# Side chains at a nanobody interface with a fungal cytochrome b5 domain

The target, from a fungal cytochrome b5 heme-binding domain-containing protein: MSAAATKEYTAAELSKYDGSDPSLPIYVAIKGDVFDVSTKPDSYGKGAGYNCFAGKDASRALGMSSLKLEDCVADYSTLTEKELETLDQWHAFFSKRYSIIGKVVA

The starting nanobody: AVQLQASGGGFVQPGGSLRLSCAASGFTSRILIMGWFRQAPGKEREFVSYINSEGIMRYYEDSVKGRFTISRDNSKNTVYLQMNSLRAEDTATYYCAAILIGQRVTENWAGAYWGQGTQVTVSS

Co-folded model of the target and the binder:
């Protein structure tokens, strides 16, 4: 898990990396960490089942196990203890598979 | 040939339990999520629960939360629905469905692969 991520992404900047532009990588943010998921376009790319998370901080949605676009928001303060455990499982899963390449900023 | 085989339905008294199984076979692409829908006579088919391939994402329709538990055995490509504290309103045909890698997920799973149903009847 990289503590050396230096690039900062606003929500607007992050949104460019949603898989809609094939010349750009695909990013998903979780608990403020921006992950490069470009090796898995069949999961996160345009037209794929997890594309709703691409180009977004998906923290609340992942904790809720929701695929709804309205839940793909950074504010996860509403999650229950169990949902926070689920979110942490996702963060751990991503950390094993993808590079952290930046942080989300306000 | 792609196949989703649902089983485990039956007759049970209110408060009883049943365990449904859905075995997937013949898929050449990886399954992204599997889930359960149900349809009671005279009603539209409704979502019940799903689980993703990693088992991290488990989601339940509100009326079944706390009573139903979805799980999976990845070695057998099989998903289970443990149904406890069954009520008369749980009576329905239960359908298993799967969404593959590369497929778009809609709320109603219109593009999913669907299995044959298994009947659950909860009656005194």
């Amino acid at each position: 898990m990289s503590a050396a991520a230096t690039k900062e992404y606003t929500a607007a900047e992050l949104s460019k990396y949603d898989g809609s532009d094939p010349s750009l990588p695909i990013y998903v943010a979780i608990k403020g960490d921006v992950f490069d998921v470009s090796t898995k376009p069949d999961s996160y790319g345009k037209g794929a089942g997890y594309n709703c998370f691409a180009g977004k901080d998906a923290s609340r949605a992942l904790g809720m196990s929701s695929l709804k676009l309205e839940d793909c928001v950074a504010d996860y303060s509403t999650l229950t203890e169990k949902e926070l455990e689920t979110l942490d499982q996702w963060h751990a899963f991503f950390s094993k598979r993808y590079s952290i390449i930046g942080k989300v900023v306000a | 040939a792609v196949q989703l085989q649902a089983s485990g339905g039956g007759f049970v008294q209110p408060g009883g339990s049943l365990r449904l199984s859905c075995a997937a076979s013949g898929f050449t692409s990886r399954i992204l999520i599997m889930g359960w829908f149900r349809q009671a006579p005279g009603k539209e088919r409704e979502f019940v629960s799903y689980i993703n391939s990693e088992g991290i994402m488990r989601y339940y329709e509100d009326s079944v939360k706390g009573r139903f538990t979805i799980s999976r055995d990845n070695s057998k490509n099989t998903v289970y629905l443990q149904m406890n504290s069954l009520r008369a309103e749980d009576t329905a045909t239960y359908y298993c469905a799967a969404i593959l890698i590369g497929q778009r997920v809609t709320e109603n799973w219109a593009g999913a692969y669907w299995g044959q149903g298994t009947q659950v009847t909860v009656s005194s």

The site on the target included helical residues, among them Asp42, Ser43, Phe53, Trp90 and Phe93, and the loop stretches Gly47 to Tyr50 and Ser65 to Lys68. Numbering runs sequentially along each chain and follows no antibody scheme. All structures and shifts in binding described here were predicted, and none was measured.

Each step was compared with the reference, the best design up to that point. Initially this was the starting nanobody, which could not be placed reliably on the target. Changes always refer to the binder, whose recognition loops are CDR1, CDR2 and CDR3.

## Positions across the three loops

Step 1 changed Asn52 to Phe in CDR2 and Gly102 to Arg in CDR3, and predicted affinity decreased. Both changes added bulk, but neither design had a dependable pose, so contacts could not explain the result.

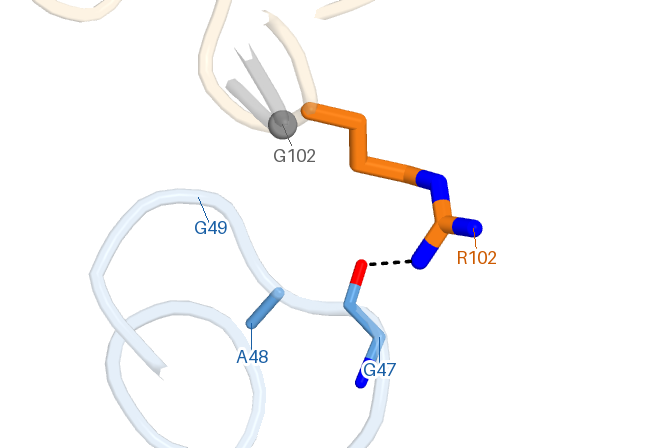
Gly102 to Arg near target Gly47, Ala48 and Gly49, with the old binder laid onto the new pose, the old side chain gray, the new one orange and the target blue. Dashes in these pictures mark polar contacts in a single prediction; the discussion ignores those that don't recur across predictions.

Step 2 changed Arg30 to Thr in CDR1 and Ile101 to Thr in CDR3, for a predicted gain that made it the reference. A defined pose emerged, in which Thr101 rested against target Asp42 and Thr30 made no consistent contact. A small polar side chain plausibly suited the acidic neighbor better than a hydrocarbon, although this step alone could not divide the credit.

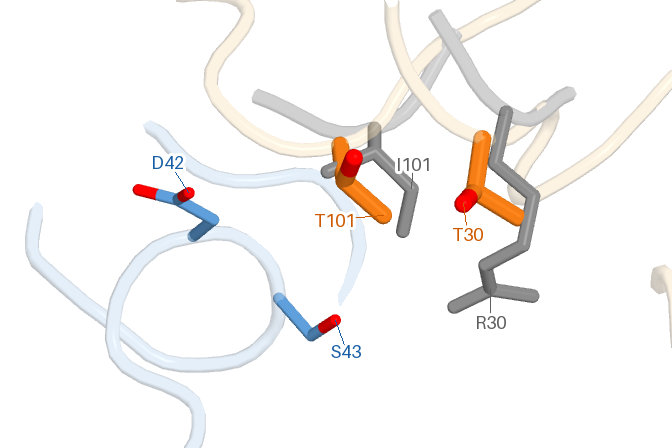
Ile101 to Thr and Arg30 to Thr, with target Asp42 and Ser43.

## Around the target's aromatic residues

In step 3, Ile56 to Trp in CDR2 was computed to be unfavorable. Ile56 had lain against target Trp90 and Phe93, while the variant had no reliable placement. Aromatic rings often pair well, but an indole may have been too large here.

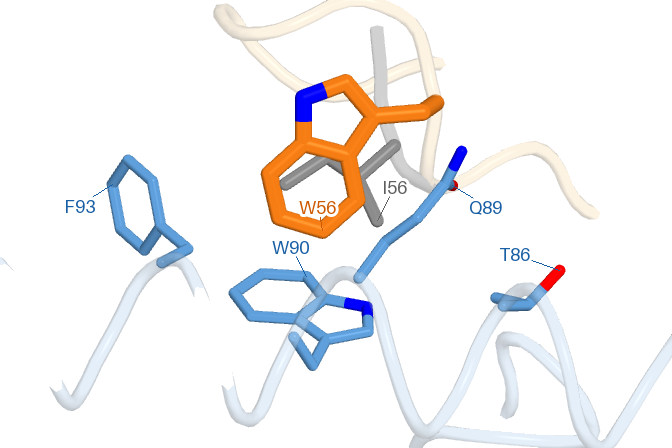
Ile56 to Trp beside target Thr86, Gln89, Trp90 and Phe93.

Step 4 combined Leu32 to Phe with Ile33 to Val in CDR1, and the modelled interaction got much weaker. Both original residues had leaned on target Tyr50, with Leu32 also covering target Gly49. The pose became uncertain, perhaps because enlarging one side chain and trimming its neighbor spoiled a close fit.

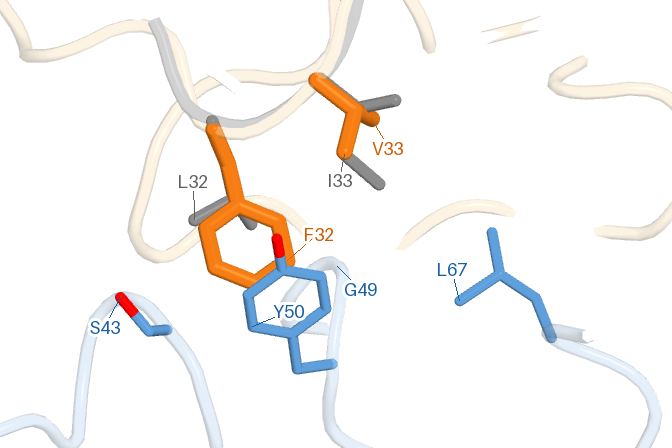
Leu32 to Phe and Ile33 to Val, laid onto the earlier pose, near target Gly49, Tyr50 and Leu67.

A large predicted loss also followed step 5, Ile33 to Tyr with Ile56 to Leu. Ile33 had met target Tyr50, and Ile56 target Trp90 and Phe93, but the variant could not be positioned with confidence. Either the bulk of tyrosine or the different branching of leucine could have been responsible.

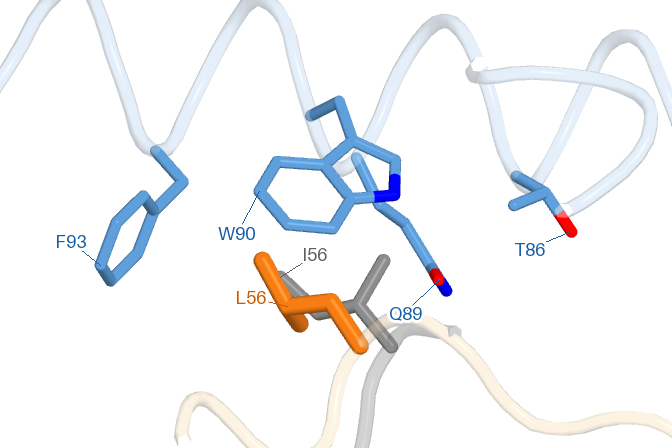
Ile56 to Leu beside target Trp90 and Phe93.

## Along the target's loops

Step 6 changed Arg58 to Phe in CDR2 and Arg104 to Gly in CDR3, which was expected to reduce affinity. The arginines had only grazed target Ser65 and Gly47, respectively. Such light contacts did little to explain why the variant lacked a settled pose.

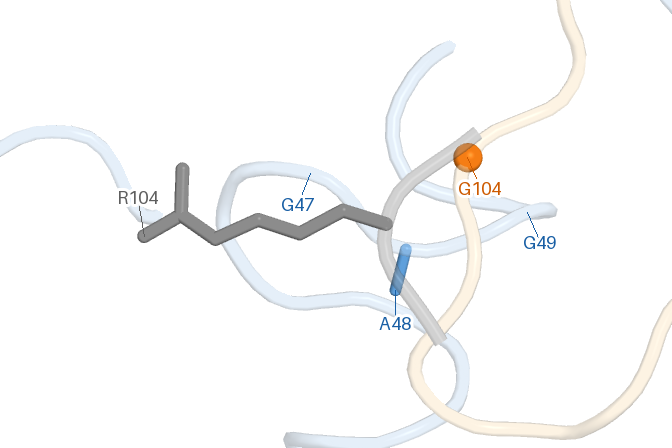
Arg104 to Gly near target Gly47, Ala48 and Gly49.

With Ile99 to Thr in step 7, predicted affinity fell sharply. This CDR3 residue had merely brushed target Gly49, yet replacing it left the pose unresolved. The contact did not account for so large an effect, and Ile99 may instead have supported the shape of its own loop.

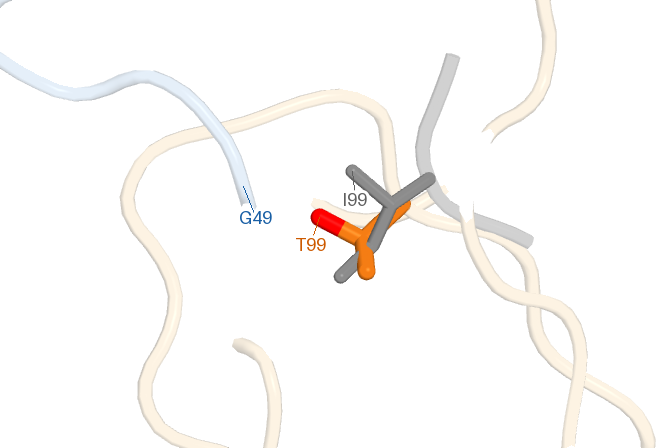
Ile99 to Thr, laid onto the earlier pose, beside target Gly49.

## The CDR2 face and its neighbors

Step 8 paired Ile33 to Val with Met57 to Phe and weakened the modelled interaction. Ile33 had contacted target Tyr50, while Met57 in CDR2 had nestled among target Phe53, Ser65, Leu67 and Trp90. No trustworthy pose remained. A rigid ring may have fitted that uneven surface less well than flexible methionine, though the shorter valine could also have contributed.

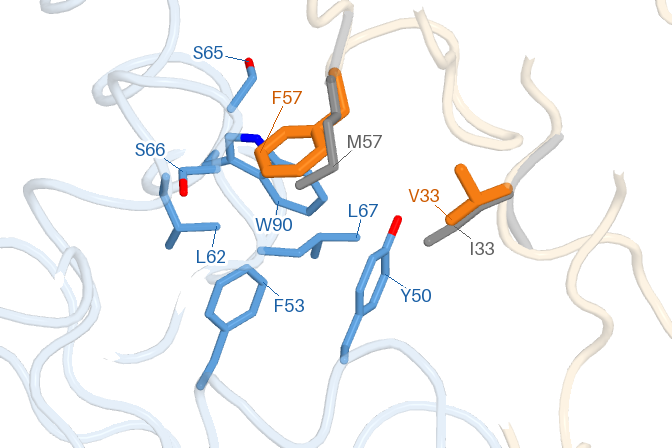
Met57 to Phe and Ile33 to Val among target Tyr50, Phe53, Ser65, Leu67 and Trp90.

Step 9, Asn52 to His with Thr101 to Ser, brought a predicted loss. Asn52 had hydrogen-bonded to target Tyr50 and lain against target Trp90, and Thr101 had met target Asp42. The variant's placement was unclear. Histidine could have upset the hydrogen-bond geometry, or serine could have missed threonine's methyl group.

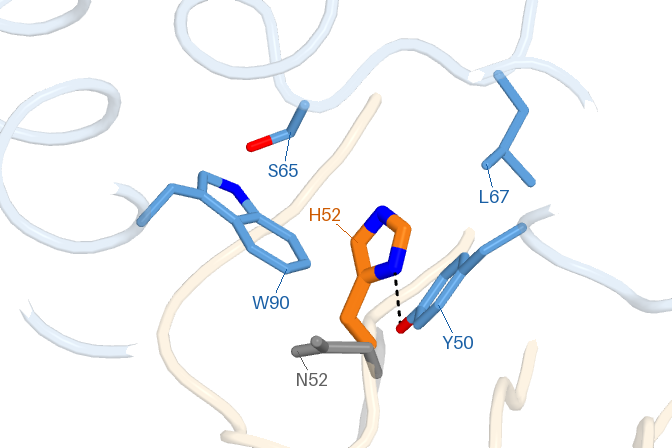
Asn52 to His near target Tyr50, Ser65, Leu67 and Trp90.

In step 10, binder Tyr50 to Met and Met57 to His were computed to be strongly unfavorable. This CDR2 tyrosine had hydrogen-bonded to the backbone of target Ser65 and Leu67 and pressed against the latter. Methionine offered no hydroxyl, while histidine brought polarity into the largely nonpolar surroundings of position 57. Either could have cost the design its defined pose.

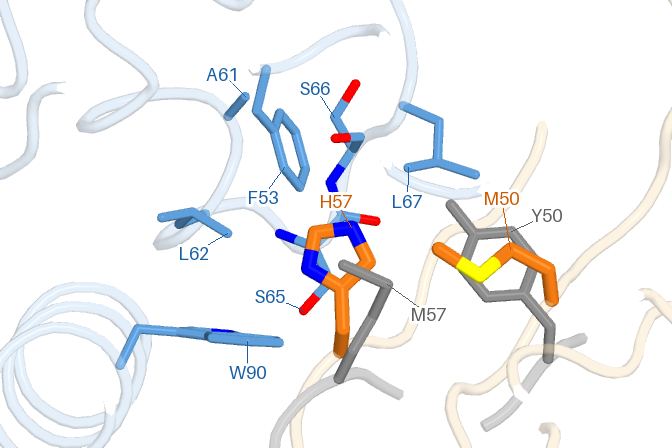
Met57 to His and binder Tyr50 to Met, with target Phe53, Ser65, Leu67 and Trp90.

## Around target Gly47 to Tyr50 and Leu67

Step 11 changed Val105 to Tyr in CDR3, and predicted affinity decreased. Val105 had formed a main-chain hydrogen bond with target Gly47, and the variant had no clear binding position. Tyrosine has the same backbone groups, so its bulk may have kept the loop from approaching.

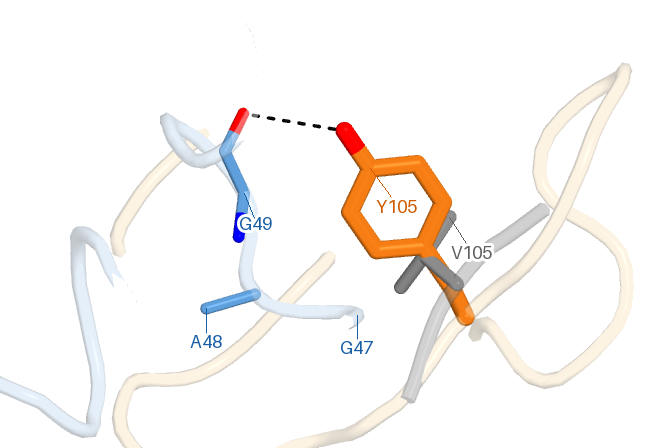
Val105 to Tyr near target Gly47, Ala48 and Gly49.

Leu32 to Val with Gln103 to Tyr, in step 12, made the modelled interaction far weaker. Leu32 had covered target Gly49 and Tyr50, whereas Gln103 in CDR3 had only skimmed target Gly47 and Ala48. The pose became unreliable, possibly because valine lacked the reach or the new ring crowded CDR3.

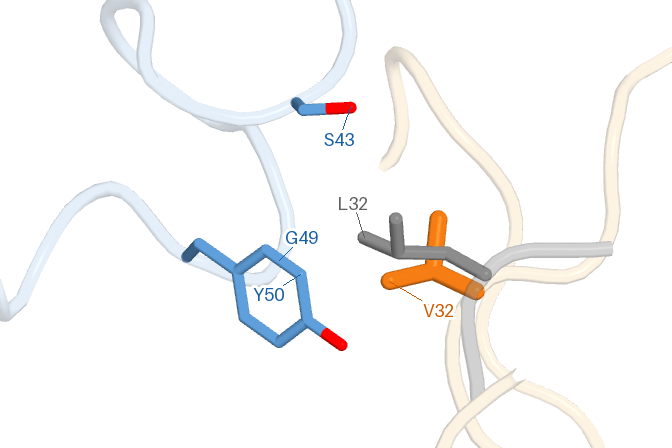
Leu32 to Val beside target Ser43, Gly49 and Tyr50.

Step 13 changed Asn52 to Tyr and Arg104 to His, for a large predicted loss. Asn52 had bonded to target Tyr50 and Arg104 had lightly met target Gly47, but no convincing pose survived. Phe, His and Tyr at position 52 had all appeared in poorer designs, suggesting little room for a ring, although each came with another change.

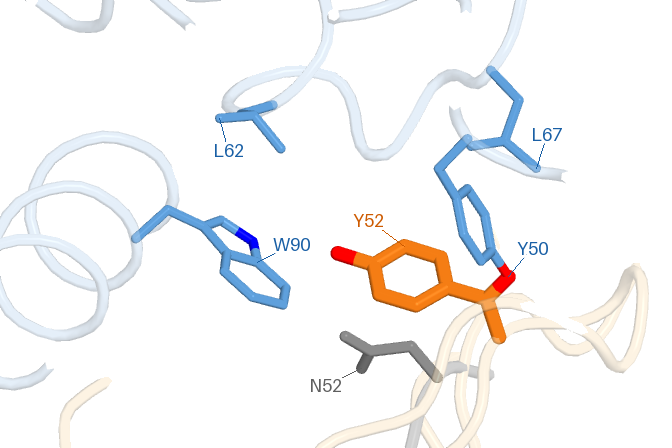
Asn52 to Tyr among target Tyr50, Leu62, Leu67 and Trp90.

Step 14, binder Tyr50 to Val alone, was expected to reduce affinity greatly. Valine could not reproduce the side-chain hydrogen bonds to the backbone of target Ser65 and Leu67, and the complex became ill-defined. Together with step 10, this suggested that hydrophobicity could not stand in for tyrosine's reach and hydroxyl.

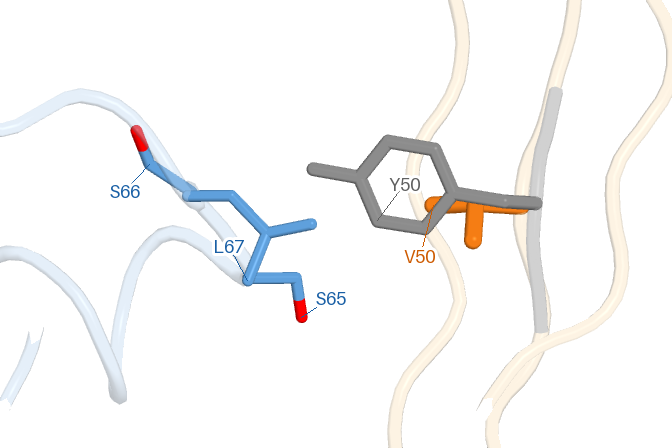
Binder Tyr50 to Val, laid onto the earlier pose, beside target Ser65, Ser66 and Leu67.

## CDR3 and CDR1 beside target Asp42 to Tyr50

Step 15 changed Arg104 to Gln, and the modelled interaction got much stronger. Where arginine had grazed target Gly47, glutamine lay against it and formed a backbone-to-backbone hydrogen bond. Binder Gln103 gained a similar bond with target Gly49, and Val105 exchanged its bond to target Gly47 for packing against target Gly49 and Leu67. The shorter, neutral side chain apparently let CDR3 align better with the target's loop, where glycines leave the backbone accessible. This design became the reference.

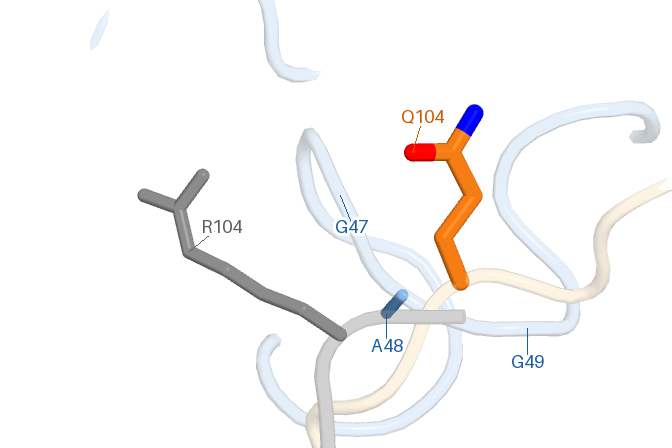
Arg104 to Gln near target Gly47, Ala48 and Gly49, with the old binder laid onto the new pose.

In step 16, Arg58 to Leu and Gln104 to Val lowered predicted affinity steeply. Position 58 kept its backbone hydrogen bond to target Ser65, but Val104 scarcely reached target Gly47. Gln103 and Val105 lost their interactions with target Gly49, and Thr101 no longer rested on target Asp42. Val105 regained its bond to target Gly47, and Asn52 its contact with target Trp90, without compensating. The pattern pointed toward position 104, though it was not isolated.

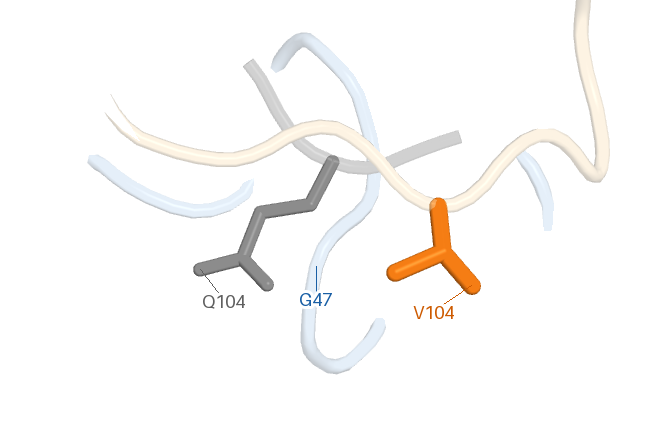
Gln104 to Val beside target Gly47, with the old binder laid onto the new pose.

Step 17 returned Thr101 to Ile, which was computed to be highly unfavorable. Both residues sat against target Asp42, so the contacts alone gave no explanation. A likely cost was covering a carboxylate with a purely nonpolar group. The result supported a role for Thr101 in step 2.

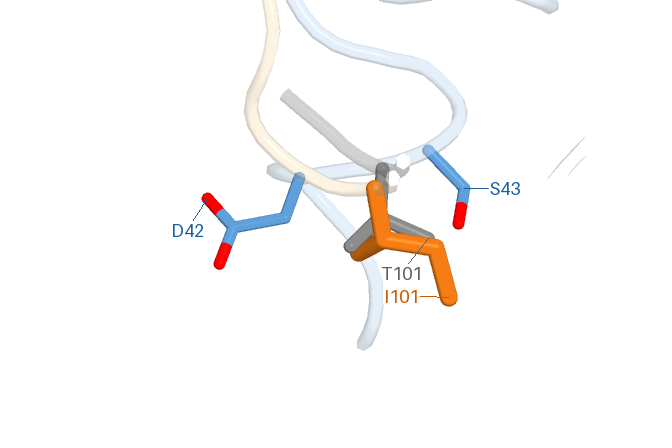
Thr101 to Ile beside target Asp42 and Ser43.

Step 18 returned Thr30 to Arg and changed Ile33 to Leu, and predicted affinity increased, making this the reference. Arg30 brushed target Ser43, whereas threonine had lacked a steady partner. Leu33 made only glancing contact with target Tyr50 and Leu67, replacing isoleucine's firmer contact with that tyrosine. These contacts neither explained the gain nor showed which change produced it.

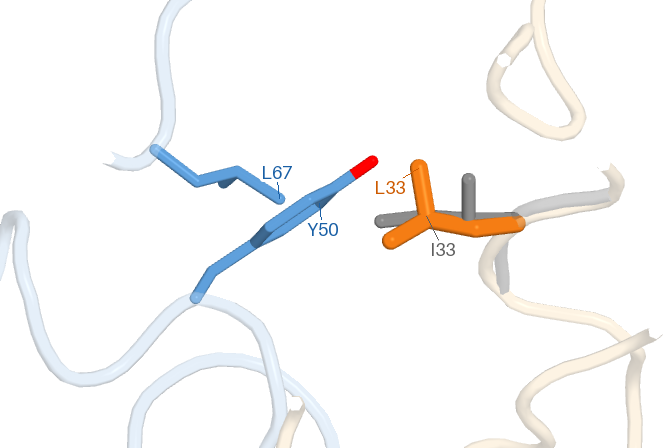
Ile33 to Leu near target Tyr50 and Leu67.

Step 19 combined Gly102 to Asp with Gln104 to Thr and gave a large predicted loss. Gly102 had made a main-chain hydrogen bond with target Asp42, whereas Asp102 only skimmed target Asp42, Gly47 and Ala48. Thr104 kept the main-chain bond to target Gly47 and added a side-chain bond, but lacked glutamine's packing. Thr101 traded its contact with target Asp42 for a backbone bond with target Gly49. Charge repulsion or the loss of glycine's flexibility may have outweighed the new bonds.

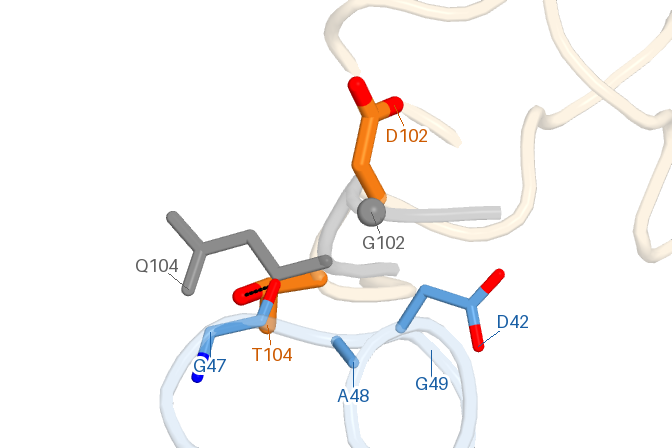
Gln104 to Thr and Gly102 to Asp, with target Asp42, Gly47, Ala48 and Gly49.

## The interface as a whole

The best design came from step 18: AVQLQASGGGFVQPGGSLRLSCAASGFTSRILLMGWFRQAPGKEREFVSYINSEGIMRYYEDSVKGRFTISRDNSKNTVYLQMNSLRAEDTATYYCAAILTGQQVTENWAGAYWGQGTQVTVSS

It differed from the start by Ile33 to Leu, Ile101 to Thr and Arg104 to Gln. Its predicted binding was far stronger, and its interface was modelled with confidence.

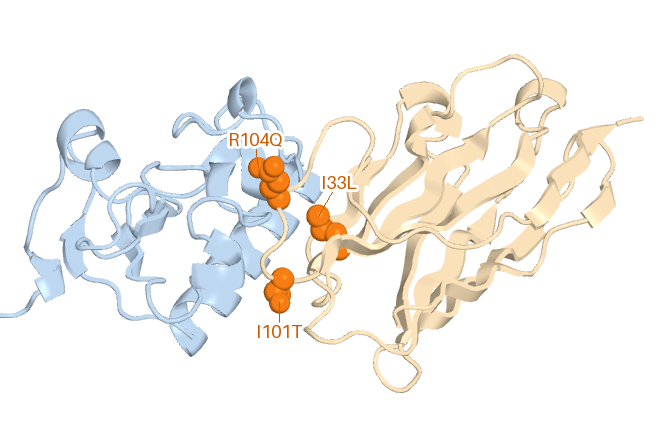
The whole final complex, with the target pale blue, the binder pale orange and side chains that differ from the start as orange spheres.

The predictions favored a closely fitted, largely nonpolar surface over the target's aromatic residues. Binder Leu32 covered target Gly49 and Tyr50, branched Ile56 met target Trp90 and Phe93, and flexible Met57 lay among target Tyr50, Phe53, Ser65, Leu67 and Trp90. Polar anchors came from binder Tyr50, reaching the backbone of target Ser65 and Leu67, and compact Asn52, bonding to target Tyr50. Binder Glu54 added contact with target Phe93, as did Arg58 and Tyr59 with target Ser65.

In CDR3, the predictions favored small, polar Thr101 beside target Asp42 and neutral Gln104 at target Gly47. The backbones of Gly102, Gln103 and Gln104 paired with those of target Asp42, Gly49 and Gly47, with Val105 packed alongside.

Single changes in the binder argued against Val50, Trp56, Thr99, Ile101, Arg104 and Tyr105. Paired changes suggested, less firmly, avoiding rings at binder positions 52 and 57, a different size at 32 and an acid at 102.